Biochemist: The target is a DUF3088 domain-containing protein from Pseudomonadota, possibly just one domain of it, and the binder is an 89-residue minibinder.

Target sequence: MNTPKHPILYLLTTNFSDPEAGPGVYYCPYCIRIEGLLSAFHILRETLKIEYVDFAKPRGTLPDLTGEQNQSCPQLVFPDGDDEISAQWSVSGVGKVRAINNTRHIEAYISNRYGLPLRHP

Starting binder: MSRREQEELDRRRRRRLVEAIRKFAYENGYEIPQDDLDELAYAIVAAYRDMGGRAREIIRRLLVKALRGNEAKADELLEIVYRVFEELQ

The two are predicted to dock like this:
């Protein structure tokens, strides 16, 4: 019996370097918003597979799923294709893979799928 | 053109622009988070639709900002953007 895989949430590791942005270490402002949800709503860690990747490309296994030109983080990846909620926002990956690669859409998916508070406008 | 037809054209244009700009950024070593890229495509299509003869300079300035001030690369990308508009009419 095939069991659908959990969606995979890709996040950049904290405290990364980016020489093009200048000296110092940085955090991703979009990933940190999603980290806030994980901290506030513990069920998310029970239902999402969370993968932390480095800033430098290739970003872990992400390009194998979404293509090398779509490695933005945060990204919510559906290895077995869309569910009834994700289809409204997702983009195609490799083969049957679907992904949501816009943070506002990831937030909306999470609120809808798990019945959590909506992002305040 | 009906409102619905215009909205569909704008959506197709935004989709094609996201693909083209993402490819350009990848090939030239620029990091543009997808959220920023989606907002950029929205602004570009809106300017093209609404700003008449001033659209090209407005779009150029958006691209310069997205490419961290690189004017020459922004001019290259501007030509790609206008090719998308010419192809989707």
């Amino acid at each position: 019996m095939n069991t659908p895989k959990h969606p995979i949430l890709y996040l950049l590791t904290t405290n990364f370097s980016d020489p093009e942005a200048g000296p110092g270490v940085y955090y991703c402002p979009y990933c940190i918003r999603i980290e806030g949800l994980l901290s506030a709503f513990h069920i998310l860690r029970e239902t999402l597979k969370i993968e932390y990747v480095d800033f430098a490309k290739p970003r872990g296994t992400l390009p194998d799923l979404t293509g090398e030109q779509n490695q933005s983080c945060p990204q919510l990846v559906f290895p077995d294709g869309d569910d009834e909620i994700s289809a409204q926002w997702s983009v195609s990956g490799v083969g049957k893979v679907r992904a949501i690669n816009n943070t506002r859409h990831i937030e909306a998916y999470i609120s809808n799928r798990y019945g959590l508070p909506l992002r305040h406008p | 053109m009906s409102r619905r037809e215009q909205e569909e054209l704008d959506r197709r244009r935004r989709r094609r622009l996201v693909e083209a700009i993402r490819k350009f950024a990848y090939e030239n070593g620029y990091e543009i988070p997808q959220d920023d890229l989606d907002e950029l495509a929205y602004a570009i299509v809106a300017a093209y639709r609404d700003m008449g003869g001033r659209a090209r300079e407005i779009i150029r300035r958006l691209l310069v900002k997205a490419l961290r001030g690189n004017e020459a690369k922004a001019d290259e990308l501007l030509e790609i953007v206008y090719r998308v508009f010419e192809e989707l009419q």

Where do they meet?

Structural biologist: Mostly on target loops, around Phe55 to Arg59, Glu68 to Ser72, Asn101 and Asn102, plus the helical Tyr30 and Thr103. Every structure and every gain, loss or tie here is computed rather than measured.

Biochemist: Each trial builds on the best design so far, the parent sequence. Binder Gln34, in helix 2, hydrogen-bonds to target Asn101 and, through its backbone, Ser72. Is Q34H predicted stronger, weaker or unchanged?

Structural biologist: Far weaker, with no reliable pose. Perhaps the rigid ring fits poorly there.

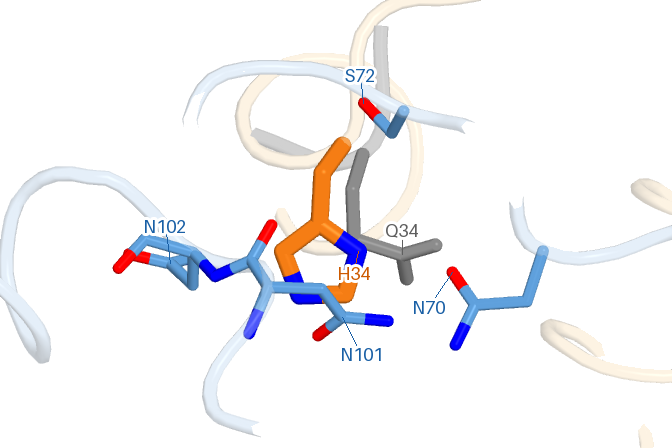
Q34H near target Ser72 and Asn101, with the old side chain gray, the new orange and target residues blue. Each close-up shows one of several predicted models, with close polar atoms joined by dashes; only those that persist from model to model count as bonds in the text.

Biochemist: Binder loop residue Pro33 rests against target Tyr30. How does P33Y compare with the parent sequence?

Structural biologist: It is predicted to bind better, and is kept. Tyr33 reaches target Cys28 and Pro29 as well as Tyr30, so its broad ring probably covers surface that proline leaves exposed.

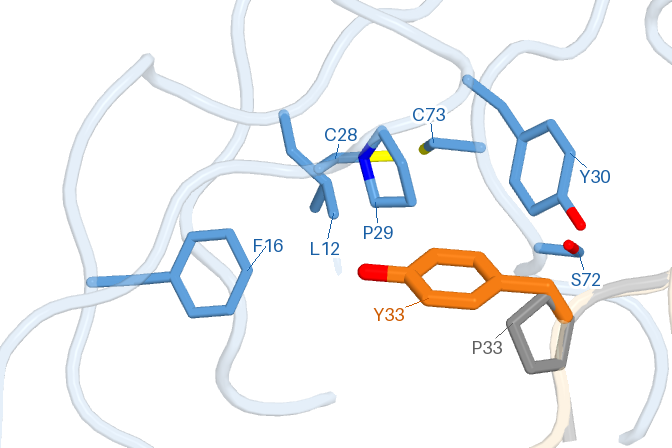
P33Y near target Cys28, Pro29 and Tyr30.

Biochemist: Binder Asp35, in helix 2, touches target Tyr30 and Asn102 and hydrogen-bonds to Thr103's backbone and side chain. Is D35Y affinity-enhancing, affinity-reducing or neutral?

Structural biologist: Affinity-reducing, by prediction. Tyrosine lies against target Tyr30 and Arg104, which apparently cannot repay losing both hydrogen bonds.

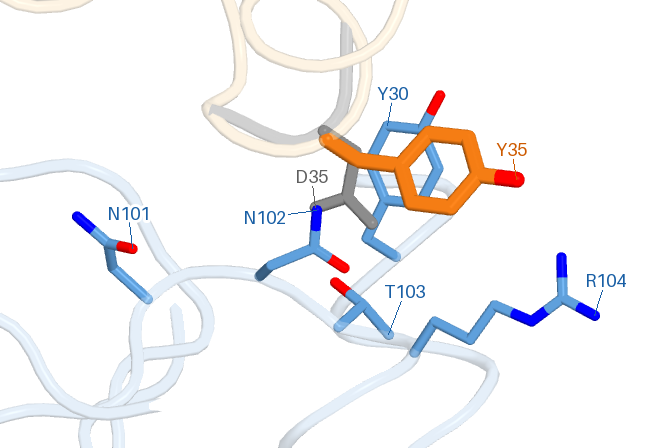
D35Y near target Tyr30, Thr103 and Arg104.

Biochemist: R22Q, K23E and N28H come together in binder helix 1. Arg22 and Lys23 touch target Gln69; Asn28 has no stable partner. Stronger, weaker or unchanged?

Structural biologist: About unchanged in the model, so none is kept. Gln22 and Glu23 only graze the target, and binder Arg68 loses its salt bridge to target Asp18. Opposing effects could be cancelling.

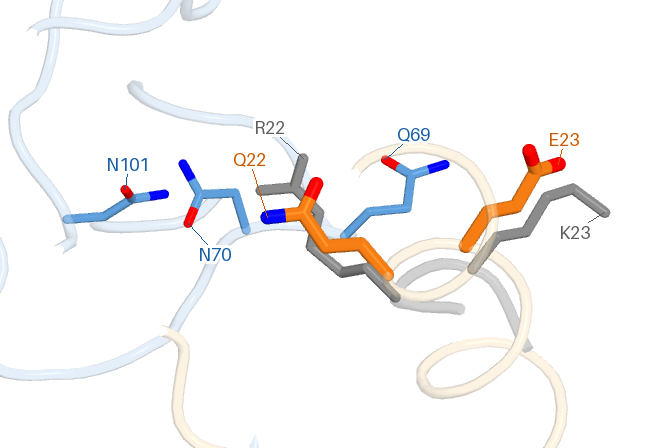
R22Q and K23E near target Gln69, Asn70 and Asn101.

Biochemist: How does binding compare after R22L, replacing that same arginine beside target Gln69?

Structural biologist: It is expected to be worse. Leucine still touches Gln69, but a hydrocarbon side chain may suit these polar surroundings poorly.

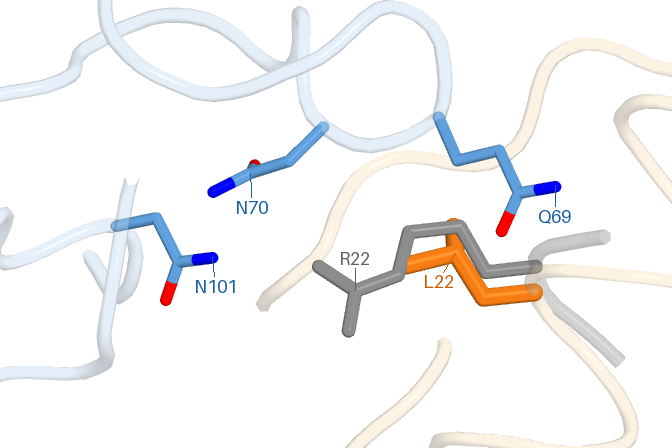
R22L near target Gln69, Asn70 and Asn101.

Biochemist: And how would you classify R22Q alone, at that Gln69 contact?

Structural biologist: As affinity-enhancing in the predictions, so it joins the parent sequence. Gln22 merely brushes target Gln69, Asn70 and Asn101, which hardly explains the gain, though a neutral amide may suit these neighbours. K23E or N28H presumably masks the benefit in the triple swap.

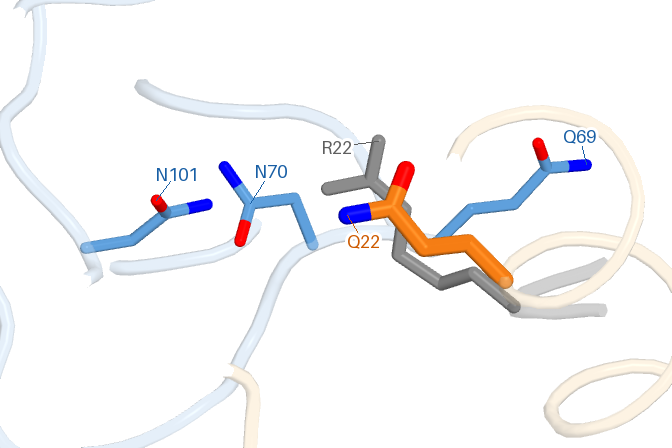
R22Q near target Gln69, Asn70 and Asn101.

Biochemist: Now Y26F, E31P and D35S together. Binder Tyr26, in helix 1, hydrogen-bonds to target Glu68; loop residue Glu31 forms salt bridges with target Lys57 and Arg59; Asp35 holds target Thr103. Stronger, weaker or unchanged?

Structural biologist: Far weaker as computed, and the binder cannot be placed confidently. Disturbing three polar contact points probably matters, but no single swap can be blamed.

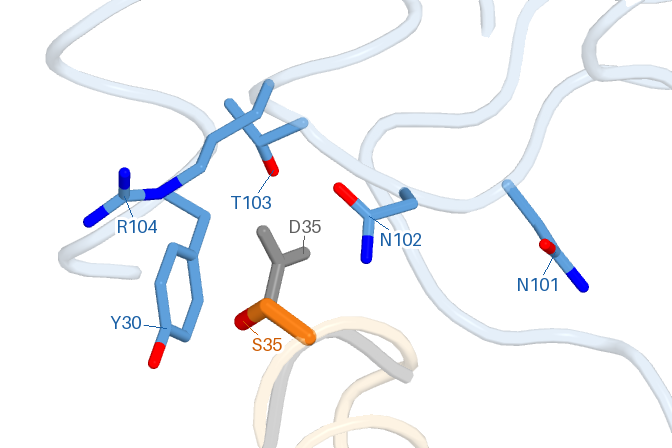
D35S near target Tyr30 and Thr103, with the variant overlaid on the earlier pose.

Biochemist: Binder Tyr33 covers target Cys28, Pro29 and Tyr30. How does Y33L compare?

Structural biologist: Predicted binding is much worse, without a dependable pose. Hydrophobicity alone seems insufficient; branched leucine may supply neither tyrosine's flat face nor proline's rigidity.

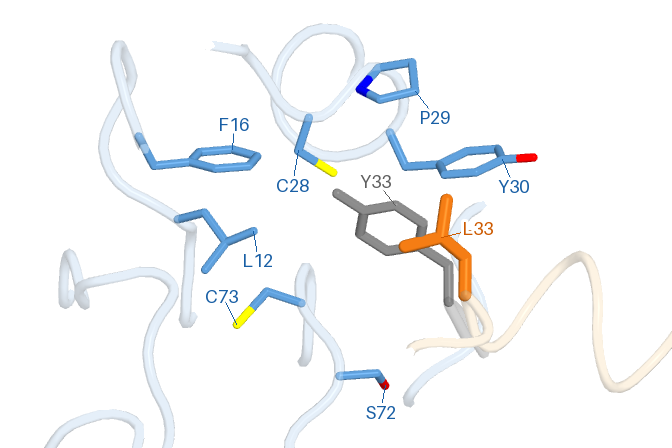
Y33L near target Cys28, Pro29 and Tyr30.

Biochemist: Binder Tyr26 lies along target Glu68 and Gln69, hydrogen-bonding to the former. Does Y26D enhance affinity, reduce it or neither?

Structural biologist: It reduces predicted affinity. Asp26 gains a salt bridge to target Lys57, while binder Glu31 loses its own and binder Arg68 stops packing against target Glu20. The new ion pair seems a poor trade for the ring.

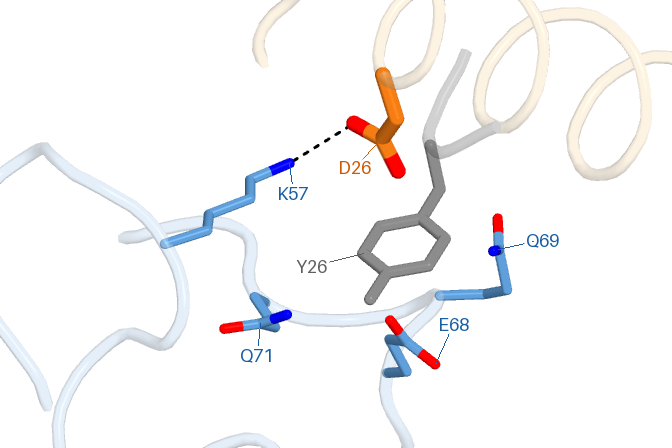
Y26D near target Lys57, Glu68 and Gln69.

Biochemist: Binder Ile80, in helix 4, makes no lasting target contact. Is I80L stronger, weaker or unchanged?

Structural biologist: Essentially unchanged by prediction, and not kept. Leucine finds no stable partner on the target either.

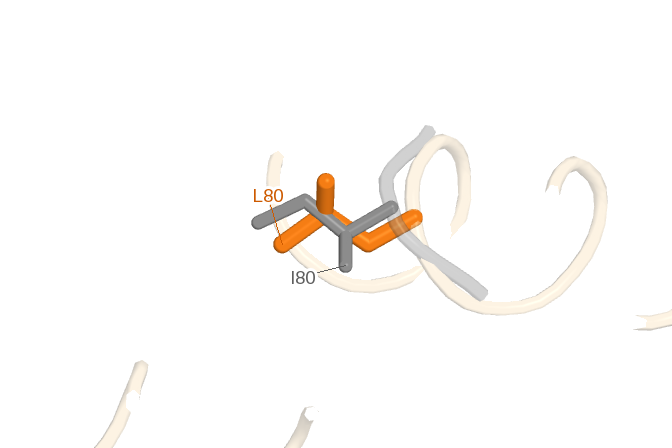
I80L, with no target residue close enough to draw.

Biochemist: Binder Asp36, in helix 2, touches and hydrogen-bonds to target Tyr30. How does binding compare after D36M?

Structural biologist: It is modelled as worse. Methionine scarcely reaches Tyr30, and the missing hydrogen bond is the likely cost.

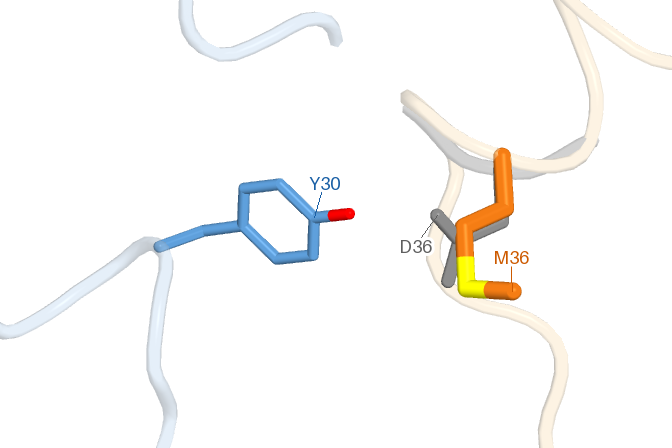
D36M near target Tyr30.

Biochemist: Classify D35S alone, where the binder's aspartate meets target Tyr30, Asn102 and Thr103.

Structural biologist: Predicted affinity-reducing. Serine keeps the Tyr30 contact and both Thr103 hydrogen bonds, but loses the packing against Asn102 and Thr103. Aspartate's size or charge therefore seems to count too.

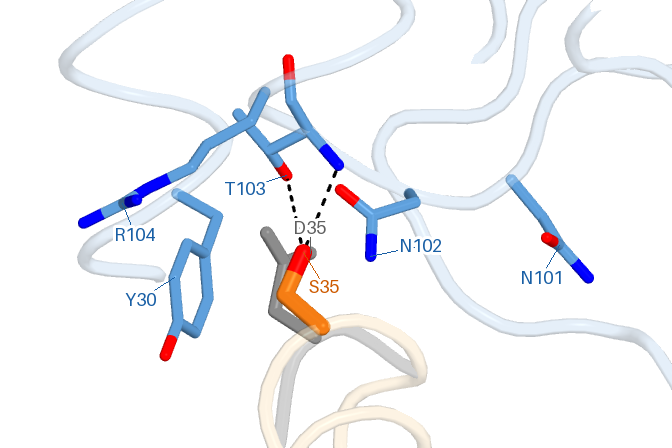
D35S near target Tyr30, Asn102 and Thr103.

Biochemist: With those same contacts at stake, is D35A stronger, weaker or unchanged?

Structural biologist: Far weaker in the model. Only the contact with target Tyr30 survives. Alanine lacks serine's hydroxyl, so the steeper fall suggests the hydrogen bonds matter.

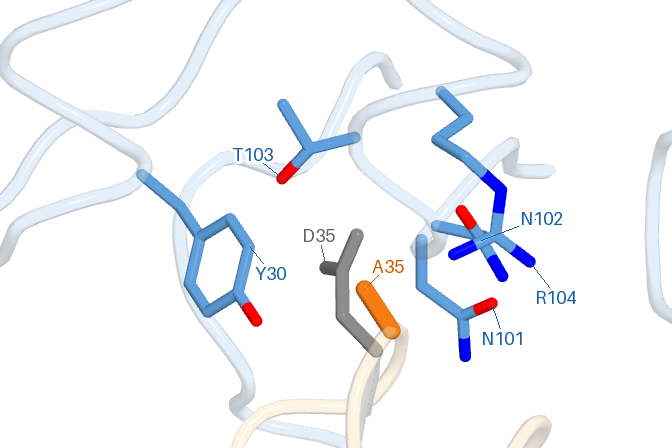
D35A near target Tyr30 and Thr103.

Biochemist: Binder Gln34 sits against target Asn101, its backbone bonded to target Ser72. How does Q34E compare with the parent sequence?

Structural biologist: It is expected to bind far worse, and no trustworthy pose emerges. The shape is nearly identical, which points to the added charge or the lost hydrogen-bond donor.

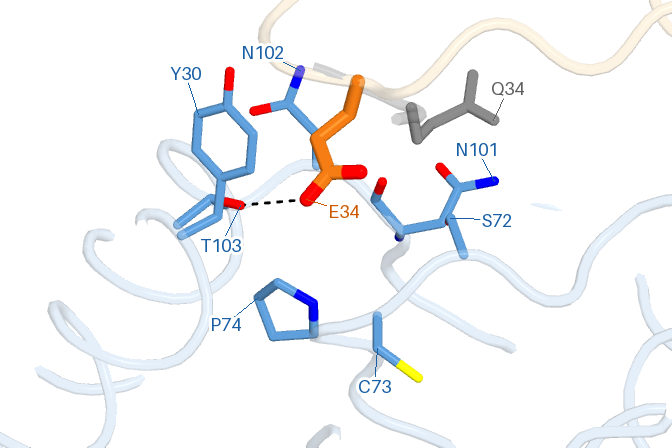
Q34E near target Ser72 and Asn101.

Biochemist: Classify E19K, E31Q and K65E together. Binder Glu31 touches target Phe55 and pairs with Lys57 and Arg59; binder Glu19, in helix 1, and Lys65, in helix 3, lack persistent target contacts.

Structural biologist: Affinity-enhancing as computed, and all three carry forward. Gln31 retains target Phe55 and exchanges the salt bridges for a hydrogen bond to Arg59; the other two remain unengaged. The contacts don't explain the gain, and no swap is isolated.

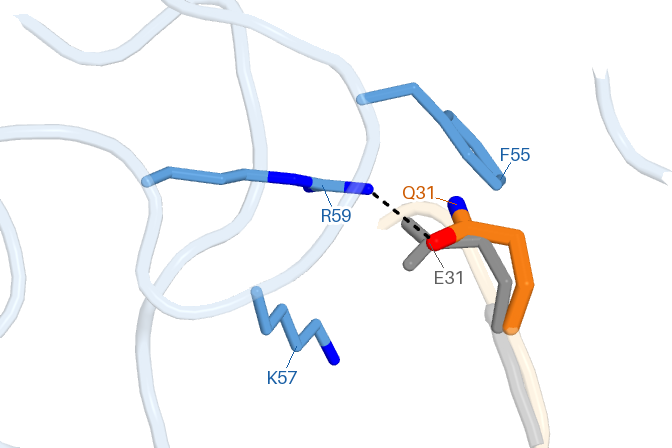
E31Q near target Phe55, Lys57 and Arg59.

Biochemist: Q34N shortens the binder residue contacting target Ser72 and Asn101. Stronger, weaker or unchanged?

Structural biologist: Predicted weaker. Yet Asn34 keeps the backbone bond and adds hydrogen bonds to target Asn70 and Asn101, while binder Gln22 settles against Asn70. These contacts leave the loss unexplained.

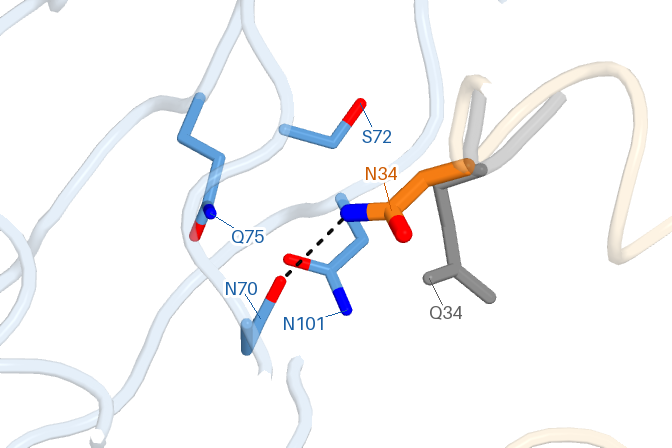
Q34N near target Asn70, Ser72 and Asn101.

Biochemist: How does binding compare after D35F, replacing the aspartate bonded to target Thr103?

Structural biologist: The prediction is far worse, with placement uncertain. Phenylalanine's ring cannot make those hydrogen bonds, and it lacks the hydroxyl that may make tyrosine more tolerable.

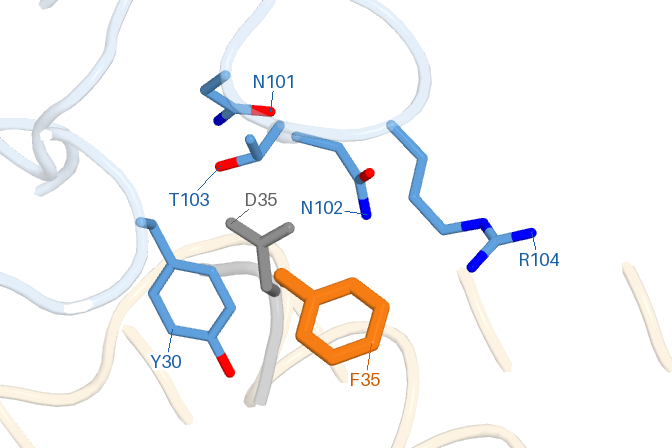
D35F near target Tyr30 and Thr103, with the variant overlaid on the earlier pose.

Biochemist: Classify Q31E, Y33Q and E65R together. Binder Gln31 meets target Phe55 and Arg59, Tyr33 covers target Cys28 through Tyr30, and Glu65 has no regular partner there.

Structural biologist: Affinity-reducing in the model. Glu31 regains both salt bridges, and Arg65 stays unengaged. Gln33 touches target Tyr30 and bonds to Cys73's backbone but gives up Cys28 and Pro29, while binder Asp36 loses its packing against Tyr30. Removing the ring is a plausible cause, though the effects cannot be separated.

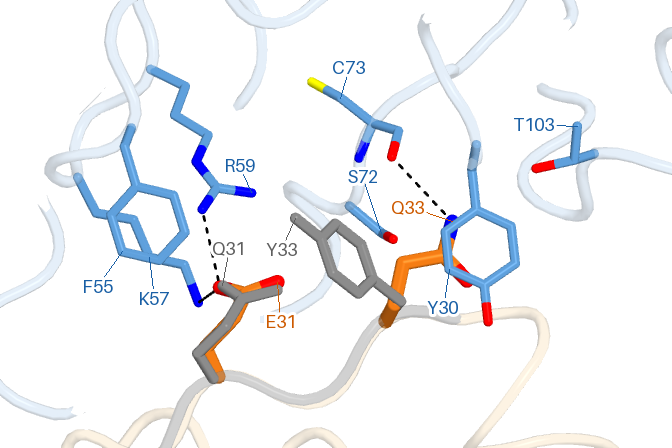
Y33Q and Q31E near target Tyr30, Lys57, Arg59 and Cys73.

Biochemist: Binder Met51, in helix 2, has no sustained target contact. Is M51G stronger, weaker or unchanged?

Structural biologist: About unchanged by prediction, so methionine stays. Glycine likewise makes no lasting contact.

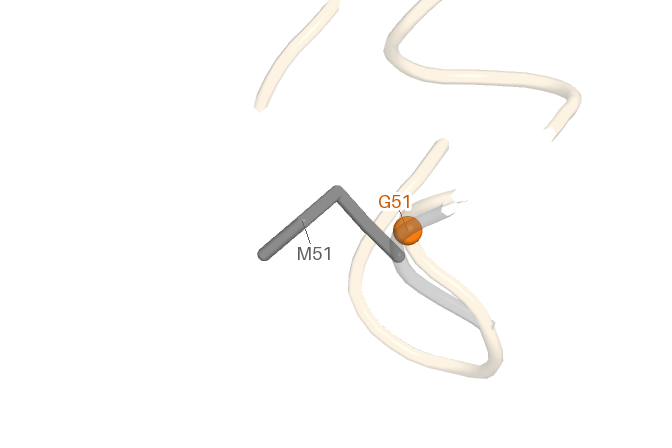
M51G, with no target residue close enough to draw.

Biochemist: Which design is best overall?

Structural biologist: The one carrying E19K, R22Q, E31Q, P33Y and K65E. It is predicted to bind far better than the start, with a confidently modelled interface.

Final binder: MSRREQEELDRRRRRRLVKAIQKFAYENGYQIYQDDLDELAYAIVAAYRDMGGRAREIIRRLLVEALRGNEAKADELLEIVYRVFEELQ

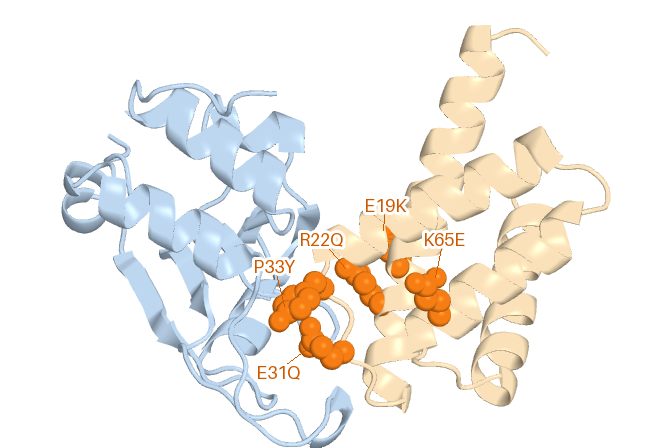
The final complex, with the target pale blue, the binder pale orange and side chains changed from the start as orange spheres.

Biochemist: So what does this target want from a binder?

Structural biologist: The predictions favor an interface built around binder positions 33 to 36. That means an aromatic tyrosine at 33 over target Cys28, Pro29 and Tyr30, a neutral, full-length glutamine at 34 beside target Ser72 and Asn101, and aspartates at 35 and 36 hydrogen-bonding to target Thr103 and Tyr30 respectively.

Around that core they favor binder Tyr26 against target Glu68 and Gln69, and glutamine over arginine or leucine at 22. Binder Gln31 is supported only alongside Lys19 and Glu65. Binder Asp38 and Arg68 also hydrogen-bond to the target, but no trial varies them.

They disfavor leucine at 33; histidine, glutamate or asparagine at 34; aromatic or smaller residues at 35; methionine at 36; and aspartate at 26. An extra hydrogen bond or salt bridge does not by itself improve predicted binding: the side chain's shape and charge apparently have to suit the spot as well.